Target, an invasion associated locus B family protein from Alphaproteobacteria: MSRYWTAMVMLAGLLLGNVEARADVVERNAVGIWSLEAHKKDGAFDYCTVTSQYGGGAEVHFMLTRKLQWSILIKNPKWNWRPESEGTATYWIDSQERRNGRAMALRADVLMVVLADSQELLGEIREGNVMYFEPQGANNFSITLKGTSDALGALMSCLRRHYR

Starting minibinder: SSEKEKRMLEYDGKIFEQFLKLMSKLHKTPKKVIKTEDKYEKLKKAGGKGNKKKLKKLLKRIKKLEKIYDKIEAQIIKLILAPDED

Structure prediction before any mutation:
């Protein structure tokens, strides 16, 4: 029925610091404070990410996949989610319009939020300062958006280089 | 060159905008398929005589929506694979 949802679950272990996960990295470049990576699985292009390190071991990843999905993954070592739990998160940039997205705990310390297919959201992330999240059943948090304008351009460049 | 890199990132940012516009259309199509499938199942369970024509129309709508999905997906792939702007 929903052929579009299951592909995202398998990516968290590959993105979040596993040495084995990085064996499939086929491109790695710096874009300001963001790290761009392209990943293969079983010899085929899988996804591109841009990742920034935040204090306290926290990480933020923007991701575009071969299956034409885009999302944000947030790692916070203080989190203790039940893995594979699902829900919603409200999110917005600065004082802009609130949006709702499907959220999934990929690991105890990793939340994935599916981002809206919105040109306006892309512009808000690229030009904004702070992105806020209200995940269902958990404490609110925020991330800074320094360097995202170039990082998200590079994310699309990566998809365009590797999508084949 | 730093200026060339900035122009490419700006160009691909605009590609990202167009990509999301098409993605919005793409992801609305499965929602329409699900709604149409729900209508089909409800009408089929009602079991009224004379519903065969309506059921056939709902199946045709599902097939049409699947073709629309494939067309939009092809447009997205074409956008991704388009040559770089010179």
């Amino acid at each position: 029925m929903s052929r579009y949802w299951t592909a995202m679950v398998m990516l968290a272990g590959l993105l979040l610091g596993n040495v084995e996960a990085r064996a499939d990295v086929v491109e790695r470049n710096a874009v300001g404070i963001w790290s761009l990576e392209a990943h293969k699985k079983d010899g085929a292009f899988d996804y591109c990410t841009v990742t920034s390190q935040y204090g306290g071991g926290a990480e933020v990843h923007f991701m575009l996949t071969r299956k034409l999905q885009w999302s944000i993954l947030i790692k916070n070592p203080k989190w203790n989610w039940r893995p594979e739990s699902e829900g919603t998160a409200t999110y917005w940039i600065d004082s802009q319009e609130r949006r709702n997205g499907r959220a999934m705990a990929l690991r105890a310390d990793v939340l994935m939020v599916v981002l809206a297919d919105s040109q306006e959201l892309l512009g808000e992330i690229r030009e904004g300062n702070v992105m806020y999240f209200e995940p269902q059943g958990a404490n609110n948090f925020s991330i800074t958006l320094k360097g995202t304008s170039d990082a998200l351009g590079a994310l699309m460049s990566c998809l365009r280089r590797h999508y084949r | 060159s730093s200026e060339k890199e900035k122009r490419m990132l700006e160009y691909d940012g605009k590609i990202f905008e167009q990509f999301l516009k098409l993605m919005s259309k793409l992801h609305k199509t499965p929602k329409k398929v699900i709604k149409t499938e729900d209508k089909y199942e409800k009408l089929k369970k009602a079991g009224g005589k004379g519903n065969k024509k309506k059921l056939k129309k709902l199946l045709k709508r599902i097939k049409k929506l699947e073709k629309i999905y494939d067309k939009i997906e092809a447009q997205i792939i074409k956008l991704i694979l388009a040559p770089d702007e010179d």

The site is mostly helical. It includes a hydrophobic patch of target residues Leu64, Leu68, Trp70, Leu122 and Met156, along with charged Asp117 and Arg160. The binder meets it with two helices and a tail. No experiments stand behind this account: structures and binding effects alike are computational predictions.

Edits always refer to the binder. Each design is built on, and compared with, the best so far, called the reference.

## Design 1

Q: Is predicted binding weaker or stronger with E17Q, I34L, E37L and L79F?

A: Neither, so the start remains the reference. In helix 1, Gln17 rests against target Gln119 as glutamate did, suggesting that charge matters little there. Leu34 trades target Met1 for Trp5, while Leu37 and Phe79 only graze the target.

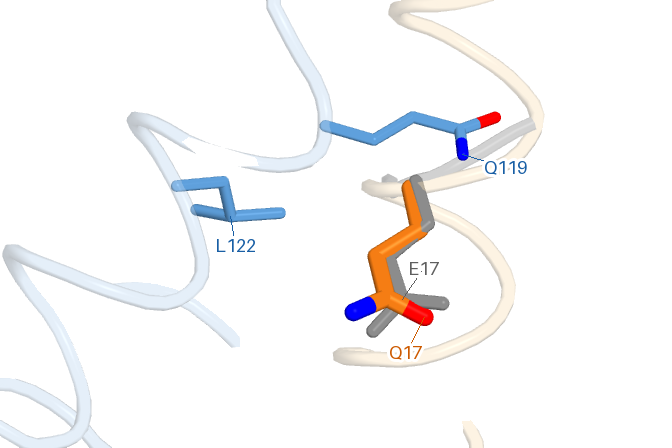
E17Q beside target Gln119 and Leu122, with the old side chain gray, the new one orange and target residues blue. The close-ups each come from a single predicted structure, whose polar contacts are dashed; the text follows the consensus of the predictions, so the two can differ.

## Design 2

Q: Is it fair to say that D12Y, K21N and L81R outperform the reference in modelled binding?

A: No, performance is on par. Tyr12 gives up aspartate's hydrogen bond to target Ser157 and salt bridge to Arg160, but lies against both. That contact, plus a hydrogen bond from Asn21 to target Gln119, may compensate.

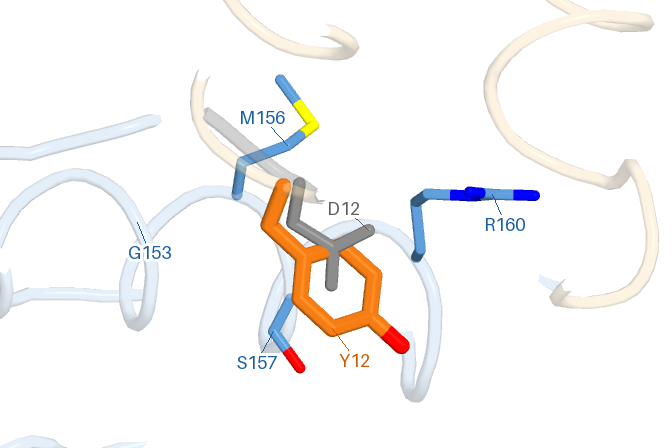
D12Y with target Gly153, Met156, Ser157 and Arg160.

## Design 3

Q: Could G13A, F16M, E17A and H27K boost predicted affinity?

A: Yes, they likely do, and this becomes the reference. All four sit in helix 1. Ala13 reaches target Arg126, and Lys27 replaces histidine's hydrogen bond to target Asp117 with a salt bridge. Flexible Met16 keeps to target Trp70, Leu122 and Met156, while Ala17 draws back from Gln119. The charge pair and helix-friendly alanines may help, but no edit is tested alone.

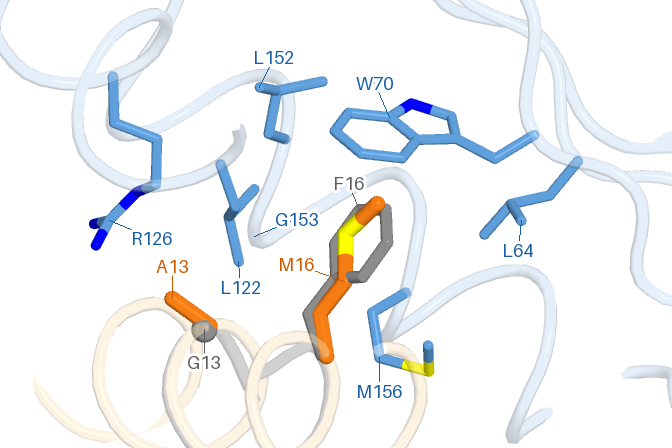
F16M and G13A near target Trp70, Leu122, Arg126 and Met156.

## Design 4

Q: Do D12E, I15V, L79I and L81M make the modelled binder stickier?

A: No, about equally sticky. Glu12 keeps the salt bridge to target Arg160, though not the hydrogen bond to Ser157, and Val15 still touches target Met156. These conservative swaps largely preserve the chemistry.

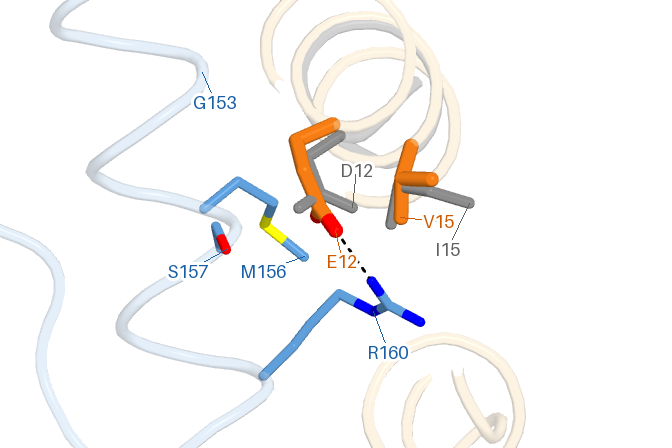
D12E and I15V with target Met156, Ser157 and Arg160.

## Design 5

Q: With L9H, D12V, K27P and L81K, is computed binding weaker or stronger?

A: Much weaker, and the binder cannot be placed reliably. The edits remove Leu9, which lay against target Asp150 and Ala154, and the salt bridges from binder positions 12 and 27. Proline may also disrupt helix 1.

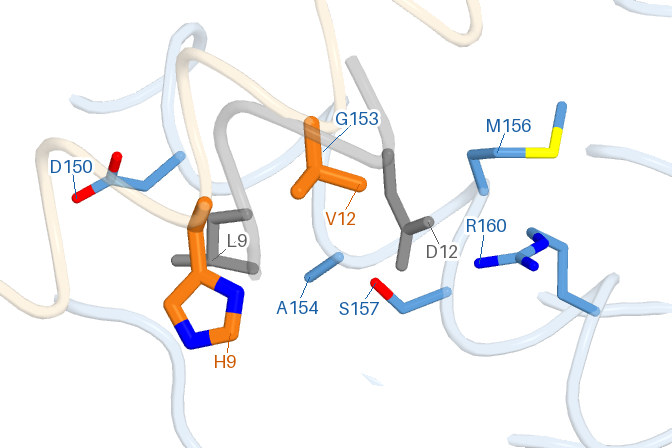
D12V and L9H laid onto the reference pose, near target Asp150, Ala154, Ser157 and Arg160.

## Design 6

Q: Is the design with M8W, E10M, A17G and P83L predicted to outperform the reference?

A: No, it underperforms. These binder positions have little or no target contact before or after, so the contacts do not explain it. Glycine may loosen helix 1.

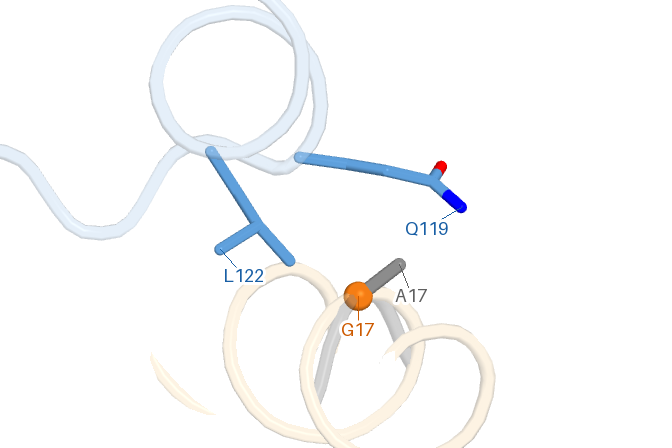
A17G beside target Gln119 and Leu122.

## Design 7

Q: Could M23Q, L43V and E66Q raise the computed affinity?

A: No, it likely stays level. Gln23 swaps methionine's nonpolar contact with target Leu68 for a hydrogen bond to its backbone, apparently an even trade. The other two edits make no lasting target contact.

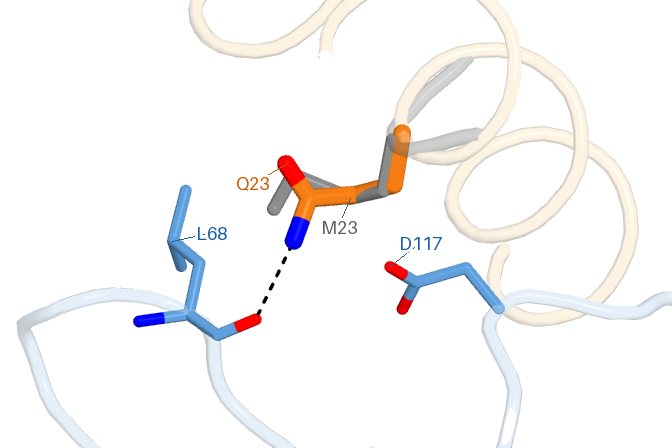
M23Q with target Leu68 and Asp117.

## Design 8

Q: Is the binder expected to be stickier with M16I, K27H and A82D?

A: No, far less sticky, with no dependable binding mode. Branched isoleucine may fit poorly where Met16 met target Trp70, Leu122 and Met156. Lys27's salt bridge is removed, and the tail changes at Ala82, whose backbone hydrogen-bonded to target Arg160. The blame cannot be divided.

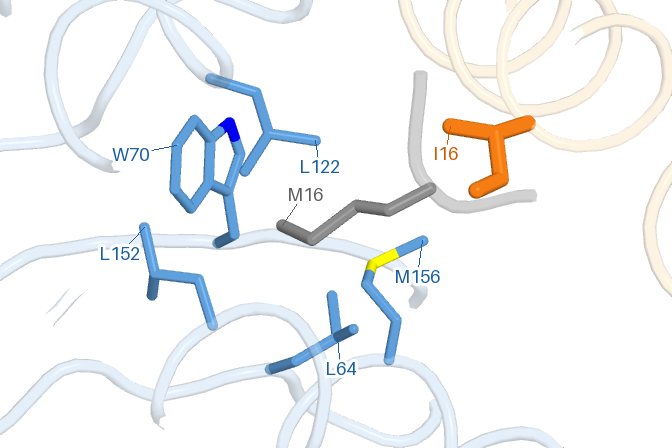
M16I among target Leu64, Trp70, Leu122, Leu152 and Met156.

## Design 9

Q: Weaker or stronger in prediction: the binder with L20H, A82R and P83A?

A: Much weaker, and its placement is uncertain. Leu20 nestled against target Trp70, Asp117, Ser118 and Leu122, a partly greasy spot that may not suit polar histidine. Arg82 could also be repelled by target Arg160.

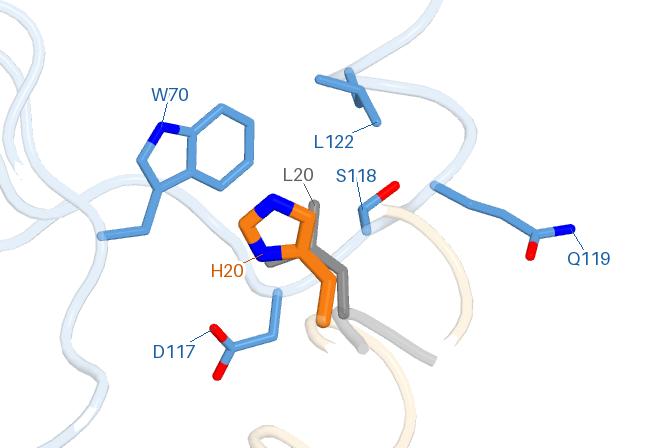
L20H laid onto the reference pose, near target Trp70, Asp117, Ser118 and Leu122.

## Design 10

Q: Do M16W, A17V, L20F and D84S beat the reference in modelled binding?

A: No, they fall far short. Trp16 reaches further, to target Leu64, Leu155 and the Leu152 backbone, and Phe20 keeps leucine's partners. Yet Ala13 loses target Arg126, and Ser84 gives up the tail's salt bridge to target Arg160. Two bulkier rings may crowd the patch.

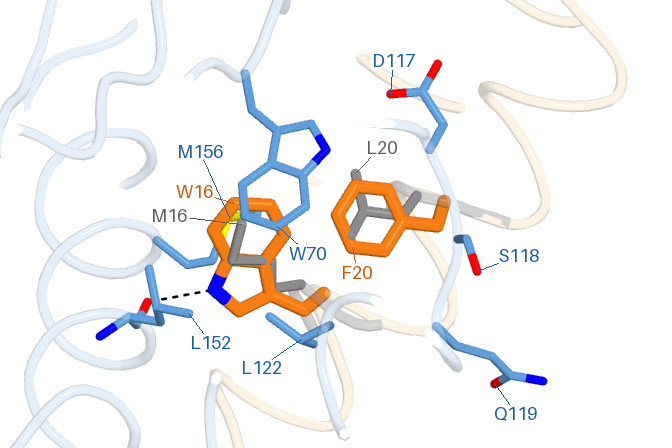
M16W and L20F near target Trp70, Leu122, Leu152 and Met156.

## Design 11

Q: Could L9Y, I15V and I80F boost predicted binding?

A: No, they likely reduce it. In helix 2, Phe80 gains target Met156 but loses isoleucine's contact and backbone hydrogen bond with Arg160. Tyr9 extends to target Val31. Since I15V appeared in level design 4, the two aromatics are likelier causes.

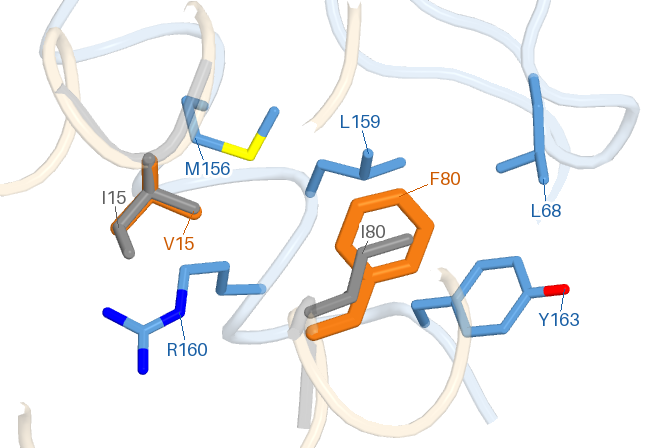
I80F and I15V with target Leu68, Met156, Leu159, Arg160 and Tyr163.

## Design 12

Q: Do L9R, F19Y, I77V and I80M make the binder stickier in the model?

A: No, less sticky. Tyr19 adds a hydrogen bond to the backbone of target Leu68, and Arg9 reaches target Val31. However, Met80 loses target Leu68, Leu159 and Arg160, and Val77 retreats from target Tyr163. Poorer packing by helix 2 may outweigh the gains.

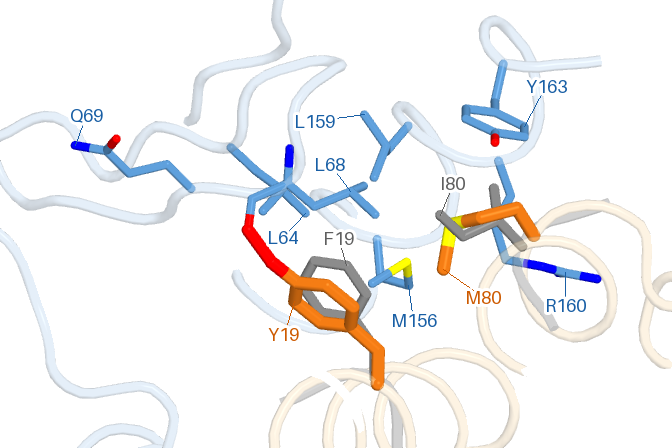
I80M and F19Y near target Leu68, Leu159, Arg160 and Tyr163.

## Design 13

Q: Do F19A, P30A and Y69F give weaker or stronger predicted binding?

A: Stronger, and this becomes the reference. Ala19 keeps target Leu68 but gives up Leu64 and Met156. Ala30 and Phe69, at positions without steady contact in the previous reference, now engage the target's N-terminal helix: Ala30 at Tyr4 and Met8, Phe69 at Arg3, Tyr4 and Ala7. Removing proline may regularize helix 1, though the edits' separate effects are unknown.

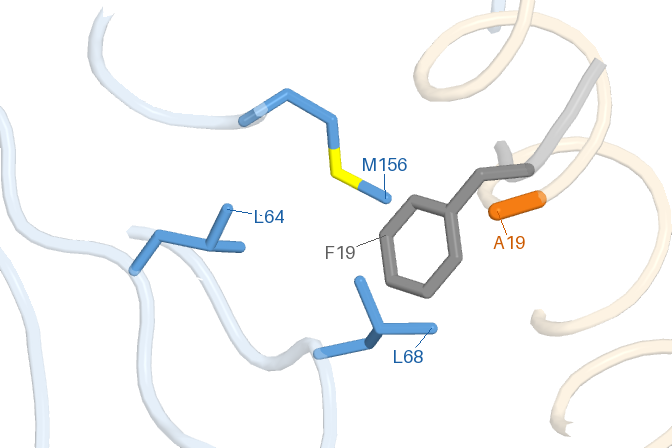
F19A with target Leu64, Leu68 and Met156.

## Design 14

Q: Would A17I, E73K and A82L outperform the reference in computed binding?

A: No, they underperform by a wide margin. Ile17 adds contact with target Leu122, but reversing the charge at binder position 73 breaks a salt bridge to target Arg3. Leu82 touches target Arg160 without alanine's backbone hydrogen bond. The lost polar links may be responsible.

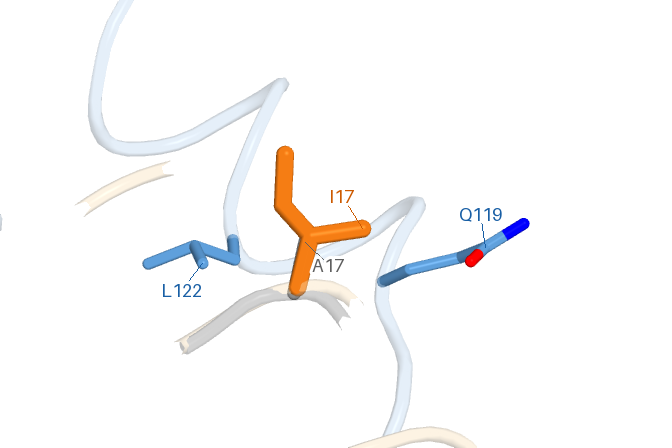
A17I beside target Gln119 and Leu122.

## Design 15

Q: Could K6E, K21E, E66R and F69W lift the predicted affinity?

A: No, it likely stays level. Trp69 keeps target Arg3 and Tyr4, and Arg66 stays against Tyr4. Salt bridges to target Asp150 and Arg3 disappear. New hydrogen bonds, from Glu21 to target Gln119 and Lys27 to target Gln69, may offset that, although Glu21 nears like-charged target Glu120.

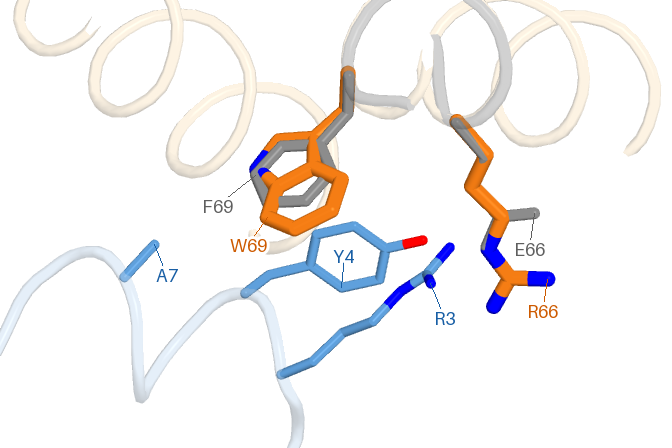
F69W and E66R with target Arg3, Tyr4 and Ala7.

## Design 16

Q: Do D12E, A17E and V33I make for a stickier binder in prediction?

A: No, about equally sticky. Glu12 again holds the salt bridge to target Arg160, Glu17 adds target Leu122, and Ile33 meets target Tyr4 as valine did. The main contacts largely survive.

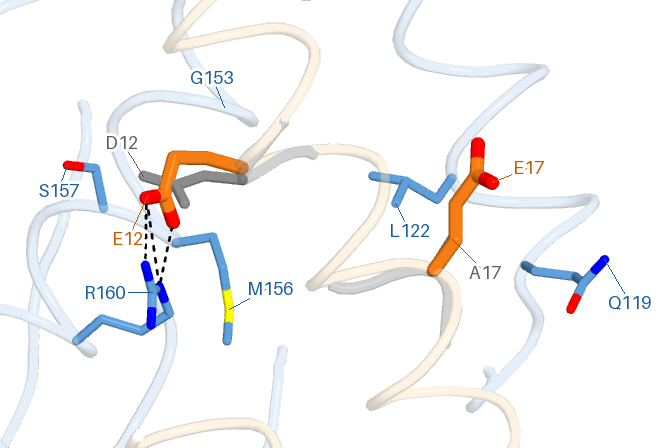
D12E and A17E near target Gln119, Leu122, Ser157 and Arg160.

## Design 17

Q: Is modelled binding weaker or stronger with L9Y, Y11F and A13K?

A: Weaker. Lys13 puts a positive charge beside target Arg126, where alanine sat, and repulsion is plausible. Tyr9 again stretches to target Val31 in a poorer design, while Phe11, like tyrosine, only brushes target Arg160.

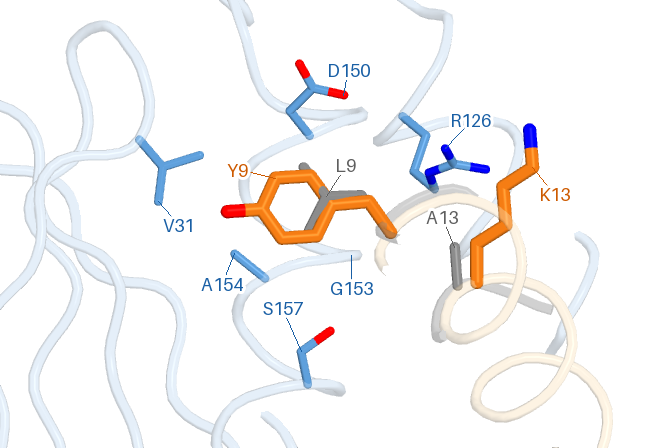
L9Y and A13K near target Val31, Arg126, Asp150 and Ala154.

## Design 18

Q: Are A13D, K27N, F69Y and A82D predicted to outperform the reference?

A: No, they do far worse, and no trustworthy complex emerges. Asn27 cannot form lysine's salt bridge to target Asp117, and Tyr69 adds a hydroxyl where phenylalanine met the target's N-terminal helix. Asp13 and Asp82 might seem to complement target Arg126 and Arg160, but nothing here supports that.

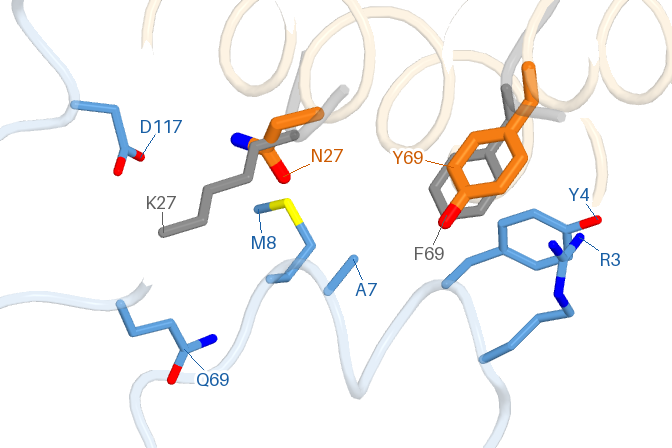
F69Y and K27N laid onto the reference pose, near target Arg3, Tyr4, Met8 and Asp117.

## What the target wants

The best overall is design 13, carrying G13A, F16M, E17A, F19A, H27K, P30A and Y69F: SSEKEKRMLEYDAKIMAQALKLMSKLKKTAKKVIKTEDKYEKLKKAGGKGNKKKLKKLLKRIKKLEKIFDKIEAQIIKLILAPDED

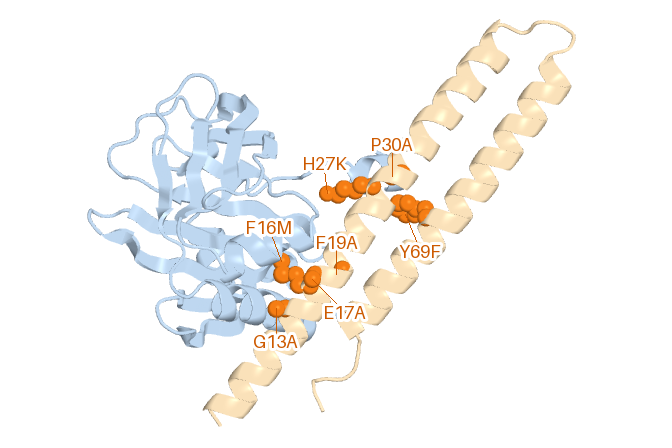
The final complex, with the target pale blue, the binder pale orange and side chains changed from the start as orange spheres.

Because edits come in groups, these preferences are inferences. The predictions favor medium-sized nonpolar binder residues: Met16 and Leu20 against target Trp70 and Leu122, Leu9 beside target Ala154, and Ile80 against target Leu68 and Tyr163. They also favor small Ala13 near target Arg126, and Ala30 with an aromatic at 69 against the target's N-terminal helix, where Phe and Trp both serve. Binder position 19 needs no ring.

Around this core, the predictions favor Lys27 paired with target Asp117, Glu73 with target Arg3, and Ala82 and Asp84 holding target Arg160. Binder position 12 tolerates Asp, Glu or Tyr, and positions 21 and 23 accept polar replacements.

The predictions argue against combining large rings at binder positions 16 and 20, putting histidine at 20 or proline at 27, charging position 13, and placing lysine at 73. Every design that replaces Leu9, Ile80 or Ala82 is also predicted to bind less well.